The target is the Cupin 2 conserved barrel domain-containing protein from Phytohabitans flavus.

Target sequence: MVKSEEQTRPVRLDGWRDASLTRIAELPVGVSVVLYEVQPGGCMRLSGQEDHEALMVLAGSGWVEADDGDRQPVGSGHRVSVRPDDSVTIGTERGLALLSIFGGWMLPE

Starting minibinder: GAEKLREKFFKEFFKAFKAGDVESIEYALRILKNYDSEEAKEIKSILLEILEKKNKKAYEKMKKEIN

Co-folded model of the target and the binder:
Amino acid sequence: MVKSEEQTRPVRLDGWRDASLTRIAELPVGVSVVLYEVQPGGCMRLSGQEDHEALMVLAGSGWVEADDGDRQPVGSGHRVSVRPDDSVTIGTERGLALLSIFGGWMLPE
Amino acid sequence: GAEKLREKFFKEFFKAFKAGDVESIEYALRILKNYDSEEAKEIKSILLEILEKKNKKAYEKMKKEIN
């Protein structure tokens, strides 16, 4: 009994503002697929991951910023790769949706 | 460069959902139906391909639903 329609939730964590997470799938081999949706003016933070997380922009545009520096634009065609020992903040002025896939067998390259 | 990384993302996505069940694919398609970017279209195409091979009746129903 897989079920999933209750999965979209506002995230209430430090570094998250006006953003939600929908778990699209928990798949065999320990892989998860997640949709992140960030509302205009919002942000989300990824840190403490056990594995690389690869995210692809599905809609909108925004920016990604590492803790120690540069804010880089992201939009259609862009992907964000977050290493386990890295932290990033992702935000948007006009709205952003990202599809993420991660798990113990996923390798970014 | 960037094309190889994009292809790797889609390859891993395909592999993961191929291992999953029909219900996971159907739910993913319902969530993603509202996205029309080129990346979203490609993801939906991959999911539909997998669904067709797993259960053709579910595939036909889902194609109509996410139209």

All structures here are computed, so every effect on binding is a prediction and not a measurement.

The first mutant carries N34R. The binder's N34, in helix 2, has no lasting contact with the target. What does arginine do here?

Prediction: The edit is advantageous. R34 forms a salt bridge with the target's E37, probably because its long, positive side chain reaches an acid that asparagine cannot pair with. N34R is carried forward.

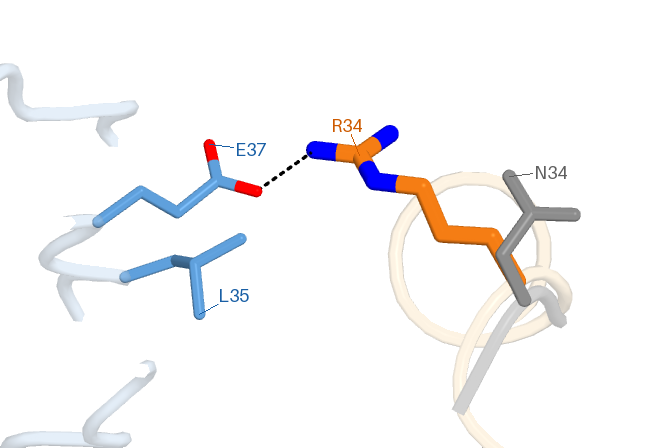
N34R is shown near the target's L35 and E37, with the old side chain gray, the new one orange and target residues blue. Each close-up shows one of several predicted models, with close polar atoms joined by dashes; only those that persist from model to model count as bonds in the text.

The binder's loop residue S37 hydrogen-bonds to the backbone of target L58. Its E39, in helix 3, lies against target M56 and G77 and hydrogen-bonds to S76 and the G77 backbone. How does a mutant with S37V and E39H fare?

Prediction: The pair is severely damaging and is dropped. V37 only grazes the target's L58 and A59, while H39 keeps the bond to S76 but loses the one to G77. The missing backbone hydrogen bonds are a likely cause, though neither edit is isolated.

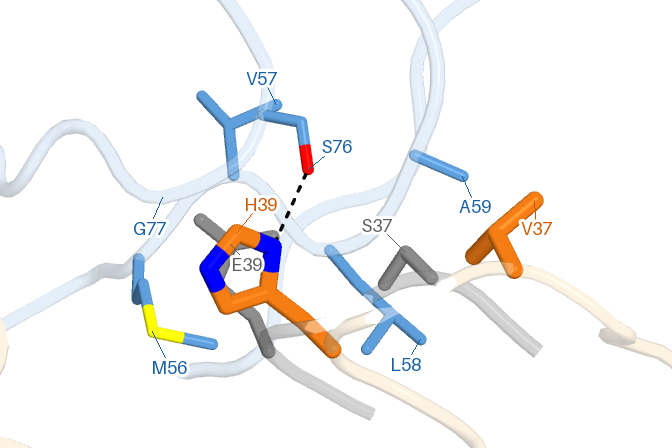
E39H and S37V are shown with the target's M56, L58, A59, S76 and G77.

In binder helix 1, A16 rests on the target's V31 and W105, and the nearby loop residue G20 brushes target L27 and P28. What follows from A16D with G20N?

Prediction: Severe damage results, and the mutant is discarded. It has no reliable modelled placement on the target. Aspartate may be costly to bury on this nonpolar patch, or the loop may need glycine's flexibility.

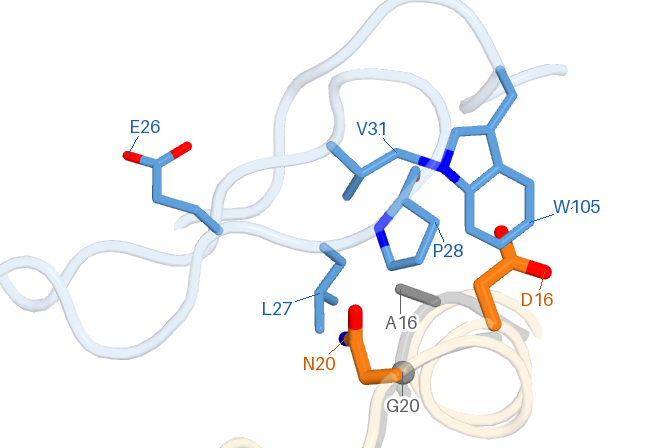
A16D and G20N, overlaid on the earlier design's pose, are shown near the target's L27, P28, V31 and W105.

The binder's F13, in helix 1, sits against the target's L99 and I101. What is the effect of F13W?

Prediction: This edit is damaging, so F13 stays. Tryptophan touches the same residues, but binder F9 loses target L99 and binder E12 loses target M106. Despite some new contacts elsewhere, the larger ring may crowd its neighbors.

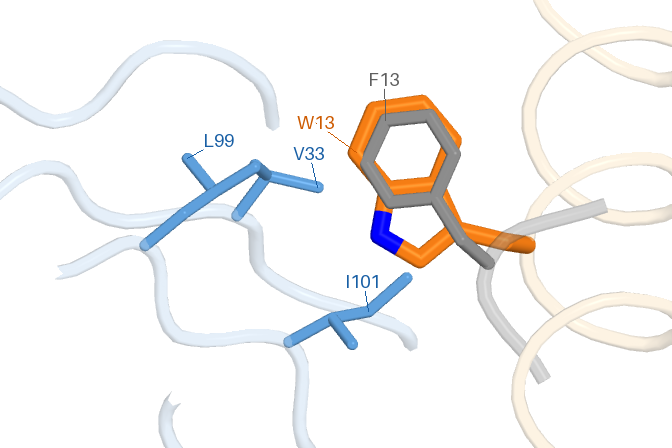
F13W is shown with the target's V33, L99 and I101.

The binder's loop residue L5 grazes target R79, and its A28, in helix 2, grazes target I24. How do L5E and A28W compare with the best design so far?

Prediction: Together they are severely damaging, and neither is kept. E5 forms a salt bridge with target R79, and W28 reaches target I24, V33, V34, L35 and L99. However, binder F17 loses target A25 and binder I31 loses target I24. The tryptophan may disturb the existing fit, although the glutamate could share the blame.

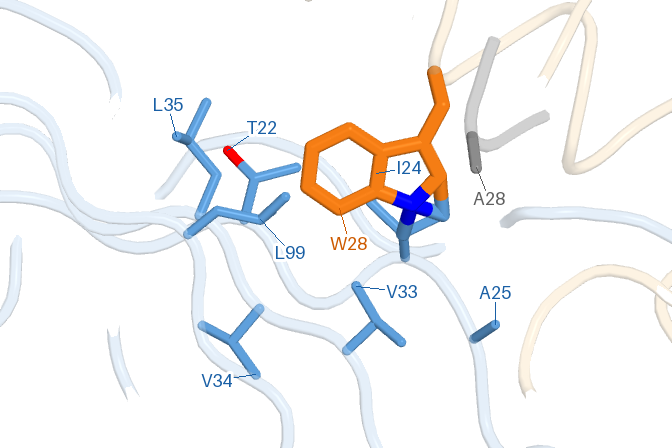
A28W is shown among the target's I24, V33, V34, L35 and L99.

Another mutant combines L5G and A16V. Binder L5 has only slight contact with target R79, while binder A16 lies on target V31 and W105. What is expected?

Prediction: The combination is advantageous, and both edits join the best design so far. G5 still just brushes R79. V16 meets the target's L27, V33 and L107, and binder K15 also settles against L107. A slightly larger nonpolar side chain plausibly fills this patch better, but glycine's share is unknown.

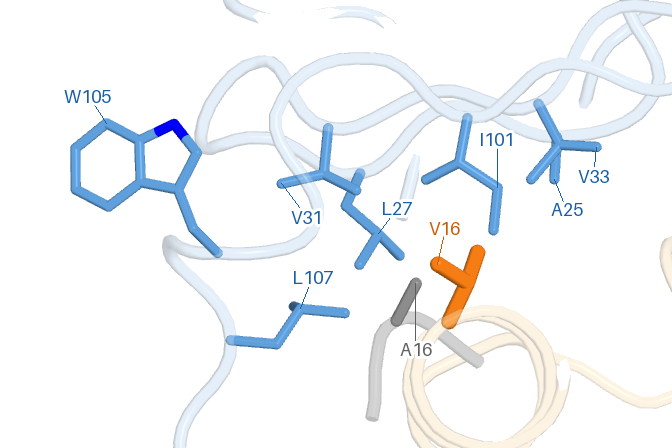
A16V is shown with the target's L27, V31, V33, W105 and L107.

In binder helix 2, Y27 lies against the target's E6, T22 and I24 and hydrogen-bonds to the E6 backbone. In helix 3, A40 rests on target L58. What happens with Y27F and A40L?

Prediction: The mutant suffers severe damage and is set aside. F27 stays on T22 and I24 but lacks the hydroxyl for the hydrogen bond. L40 hardly reaches L58, and binder I43 loses target M56 and L99. Leucine may push helix 3 away, though either edit could be responsible.

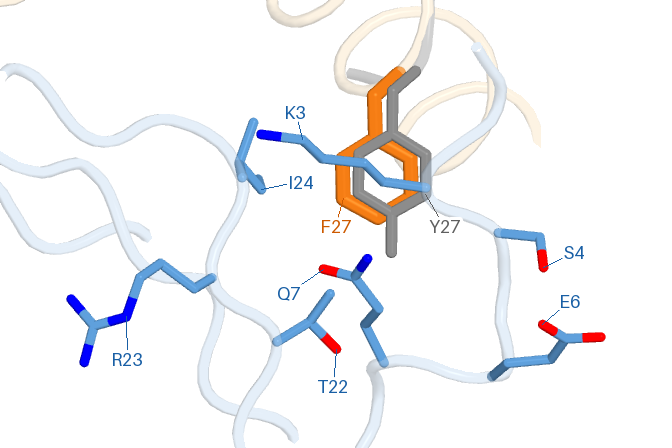
Y27F is shown with the target's S4, E6, T22 and I24.

Binder F9, in helix 1, covers the target's A54, L55, M56, L99 and I101, and binder F13 now touches target V33 and L99. What do F9I and F13V do?

Prediction: They are damaging as a pair, so both phenylalanines remain. I9 contacts only the target's M56 and R79, and V13 only I101. The smaller, branched side chains probably leave this hydrophobic strand surface underfilled.

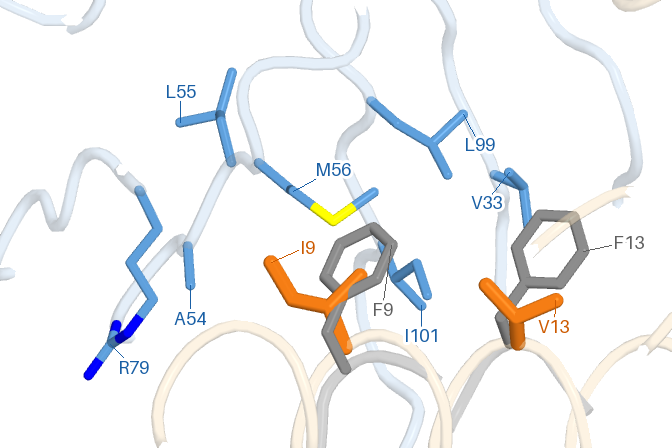
F9I and F13V are shown with the target's V33, A54, L55, M56, R79, L99 and I101.

The binder's R6, in helix 1, skims target R79, and its S37 hydrogen-bonds to the backbone of target L58. How does R6K with S37T turn out?

Prediction: This mutant is advantageous and becomes the best design so far. K6 lies against target G77. T37 preserves the hydrogen bond and adds contact with target A59, while binder K15 gains a bond to the backbone of target L107. Threonine offers both a hydroxyl and a methyl group, which may help, but the gain cannot be assigned to one edit.

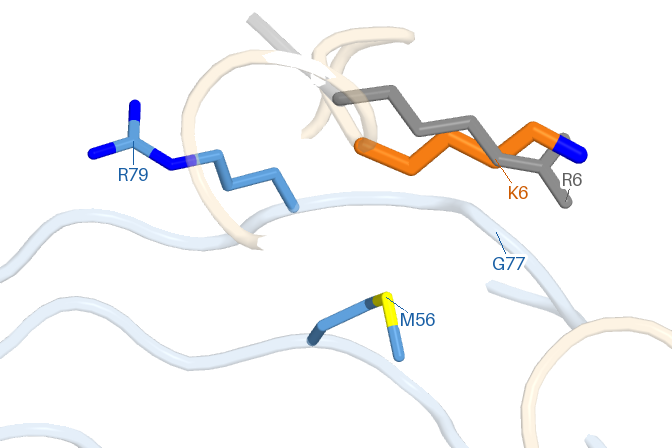
R6K is shown near the target's M56, G77 and R79.

K11, in binder helix 1, has no persistent target contact. Does K11R matter?

Prediction: It is tolerated, with essentially no change, and is not adopted. Arginine keeps the charge and likewise finds no partner. Binder E3 loses its backbone hydrogen bond with target R79 at no evident cost.

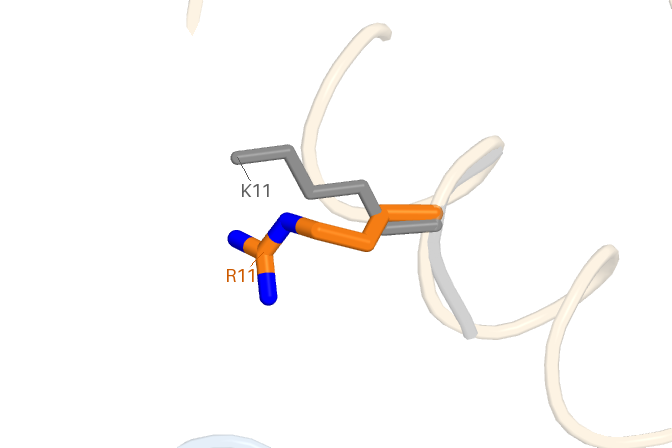
K11R is shown with no target residue close enough to draw.

The binder's N-terminal G1 lightly touches the target's R79, V80 and S81. What comes of G1Y?

Prediction: Tyrosine is damaging here and is rejected. Y1 lies against the target's V64, A66, D86 and V88, and its backbone hydrogen-bonds to Q72 and S81. Binder E39 loses some contact with target G77, but the contacts do not really explain the decline.

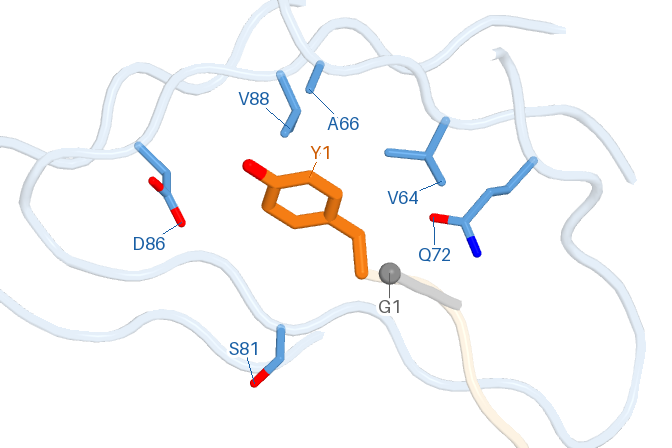
G1Y is shown with the target's V64, A66, Q72, S81, D86 and V88.

What about G1M, replacing the same glycine beside the target's R79, V80 and S81?

Prediction: Methionine is tolerated but brings no gain, so G1 stays. M1 touches target V88 and forms a backbone hydrogen bond with target S81. Added contact at this terminus seems to be worth little.

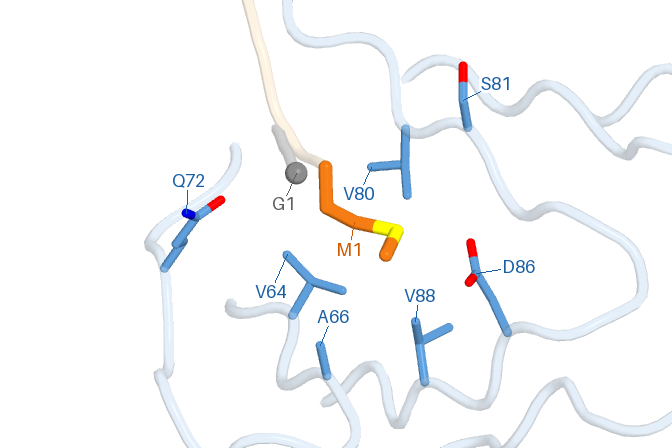
G1M is shown near the target's V80, S81 and V88.

Binder E12, in helix 1, now only skirts the target's A54, R79 and I101. How does E12D fare?

Prediction: The shorter acid is tolerated, leaving the best design so far unchanged. D12 grazes target I101 and L107. Binder F13 gains contact with target L99, while binder K15 loses its bond to L107. Neither acid engages the target closely, which may explain the indifference.

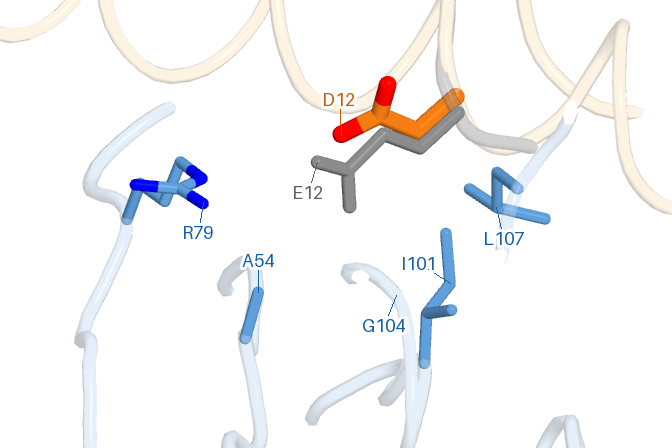
E12D is shown with the target's A54, R79, I101 and L107.

In binder helix 2, S24 brushes target I24. The binder's loop residue Y35 hydrogen-bonds to target E37 and rests on L58, A59 and A97. What is the result of S24E with Y35F?

Prediction: The two are tolerated, with no net benefit, and are not retained. E24 hydrogen-bonds to the backbone of target E26. F35 loses the bond to E37 but keeps the nonpolar contacts and adds target L35. The ring may matter more than its hydroxyl, unless E24 compensates.

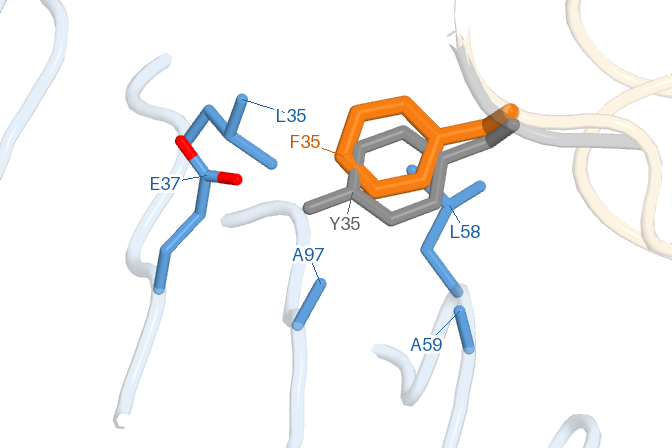
Y35F is shown with the target's L35, E37, L58, A59 and A97.

Binder F9 spans the target's A54, L55, M56, L99 and I101, while binder K15 lies on target L107 and bonds to its backbone. What do F9H and K15H bring?

Prediction: The effect is damaging, and both edits are dropped. Neither histidine holds a contact. The binder shifts, and its F10 moves onto target A54, L55 and I101. That suggests this surface prefers phenylalanine to the more polar histidine, though K15H may contribute.

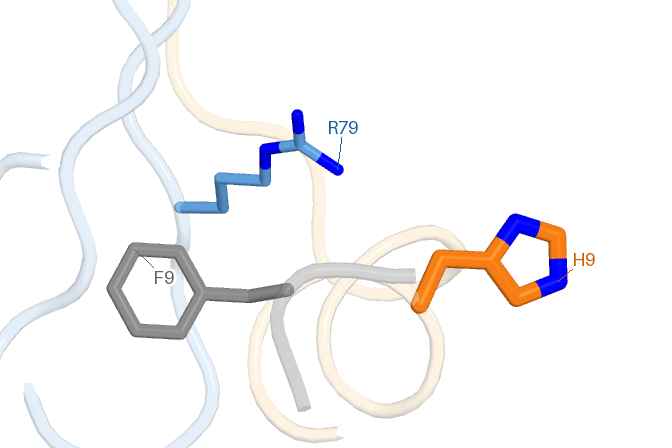
F9H is shown near the target's R79, with the old binder overlaid on the new pose.

What happens with F9R alone, in place of the ring that covers the target's A54, L55, M56, L99 and I101?

Prediction: The damage is severe, and F9 is retained. Of those partners, R9 keeps only M56, and binder E3 and K6 lose their contacts with target R79 and G77, respectively. A positive charge probably suits neither the hydrophobic surface nor the nearby R79.

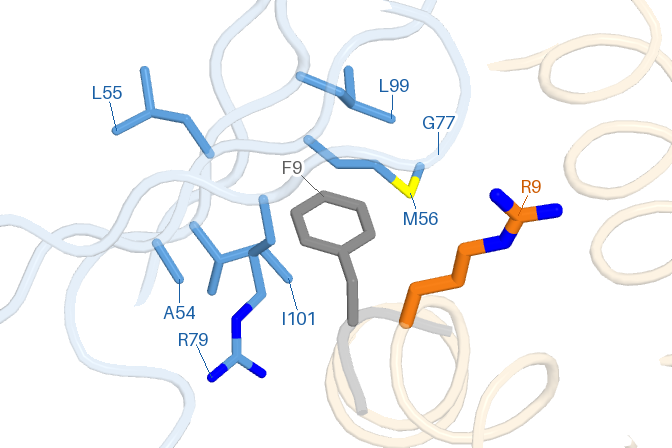
F9R is shown with the target's A54, L55, M56, R79, L99 and I101.

Binder A19, in helix 1, grazes target L27, and binder R34 forms its salt bridge with target E37. How does A19F with R34L compare?

Prediction: This mutant is tolerated, performing about as before, and is not carried forward. F19 contacts the target's L27, L107 and P108, whereas L34 finds no stable partner. The new packing may offset the lost salt bridge, but the effects are not separated.

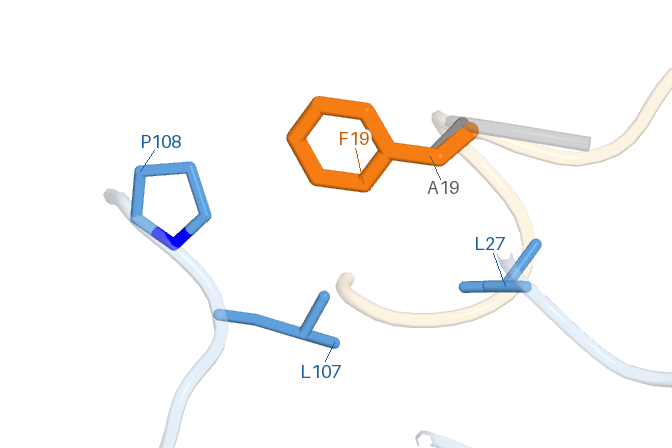
A19F is shown with the target's L27, L107 and P108.

The best design overall carries L5G, R6K, A16V, N34R and S37T. It is predicted to be far better than the start, with a confidently modelled interface.

Final sequence: GAEKGKEKFFKEFFKVFKAGDVESIEYALRILKRYDTEEAKEIKSILLEILEKKNKKAYEKMKKEIN

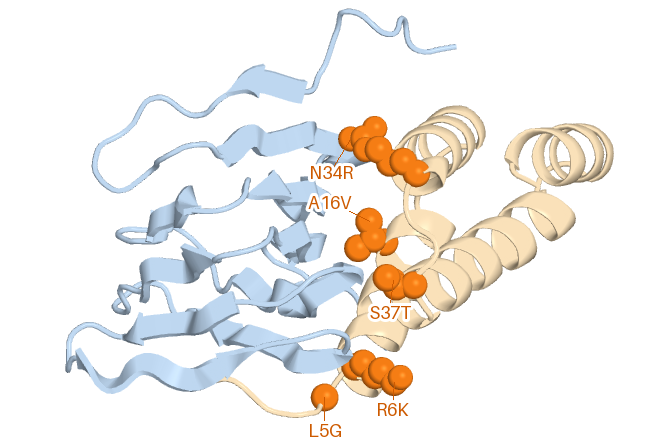
The final complex is shown with the target pale blue, the binder pale orange and the side chains that differ from the start as orange spheres.

The predictions favor a binder that covers the target's hydrophobic strands with well-fitted nonpolar side chains. Phenylalanine at binder position 9 anchors on target A54, L55, M56, L99 and I101, supported by F10 and F13. Binder V16 and F17 cover target V33, while Y27 and I31 cover target I24. An aromatic ring at binder position 35 and a small alanine at 40 suit the area around target L58, with I43 on target M56 and L99.

Around this core, the predictions favor arginine at binder position 34 to pair with target E37, and a hydroxyl at binder position 37 for the backbone of target L58. They disfavor arginine at binder position 9, tryptophan at 13 and tyrosine at 1. Paired edits also counsel caution with smaller or polar residues in the phenylalanine core, charge at 16, bulk at 28 or 40, and replacing Y27 or E39. Additional contacts alone are no assurance of better predicted binding.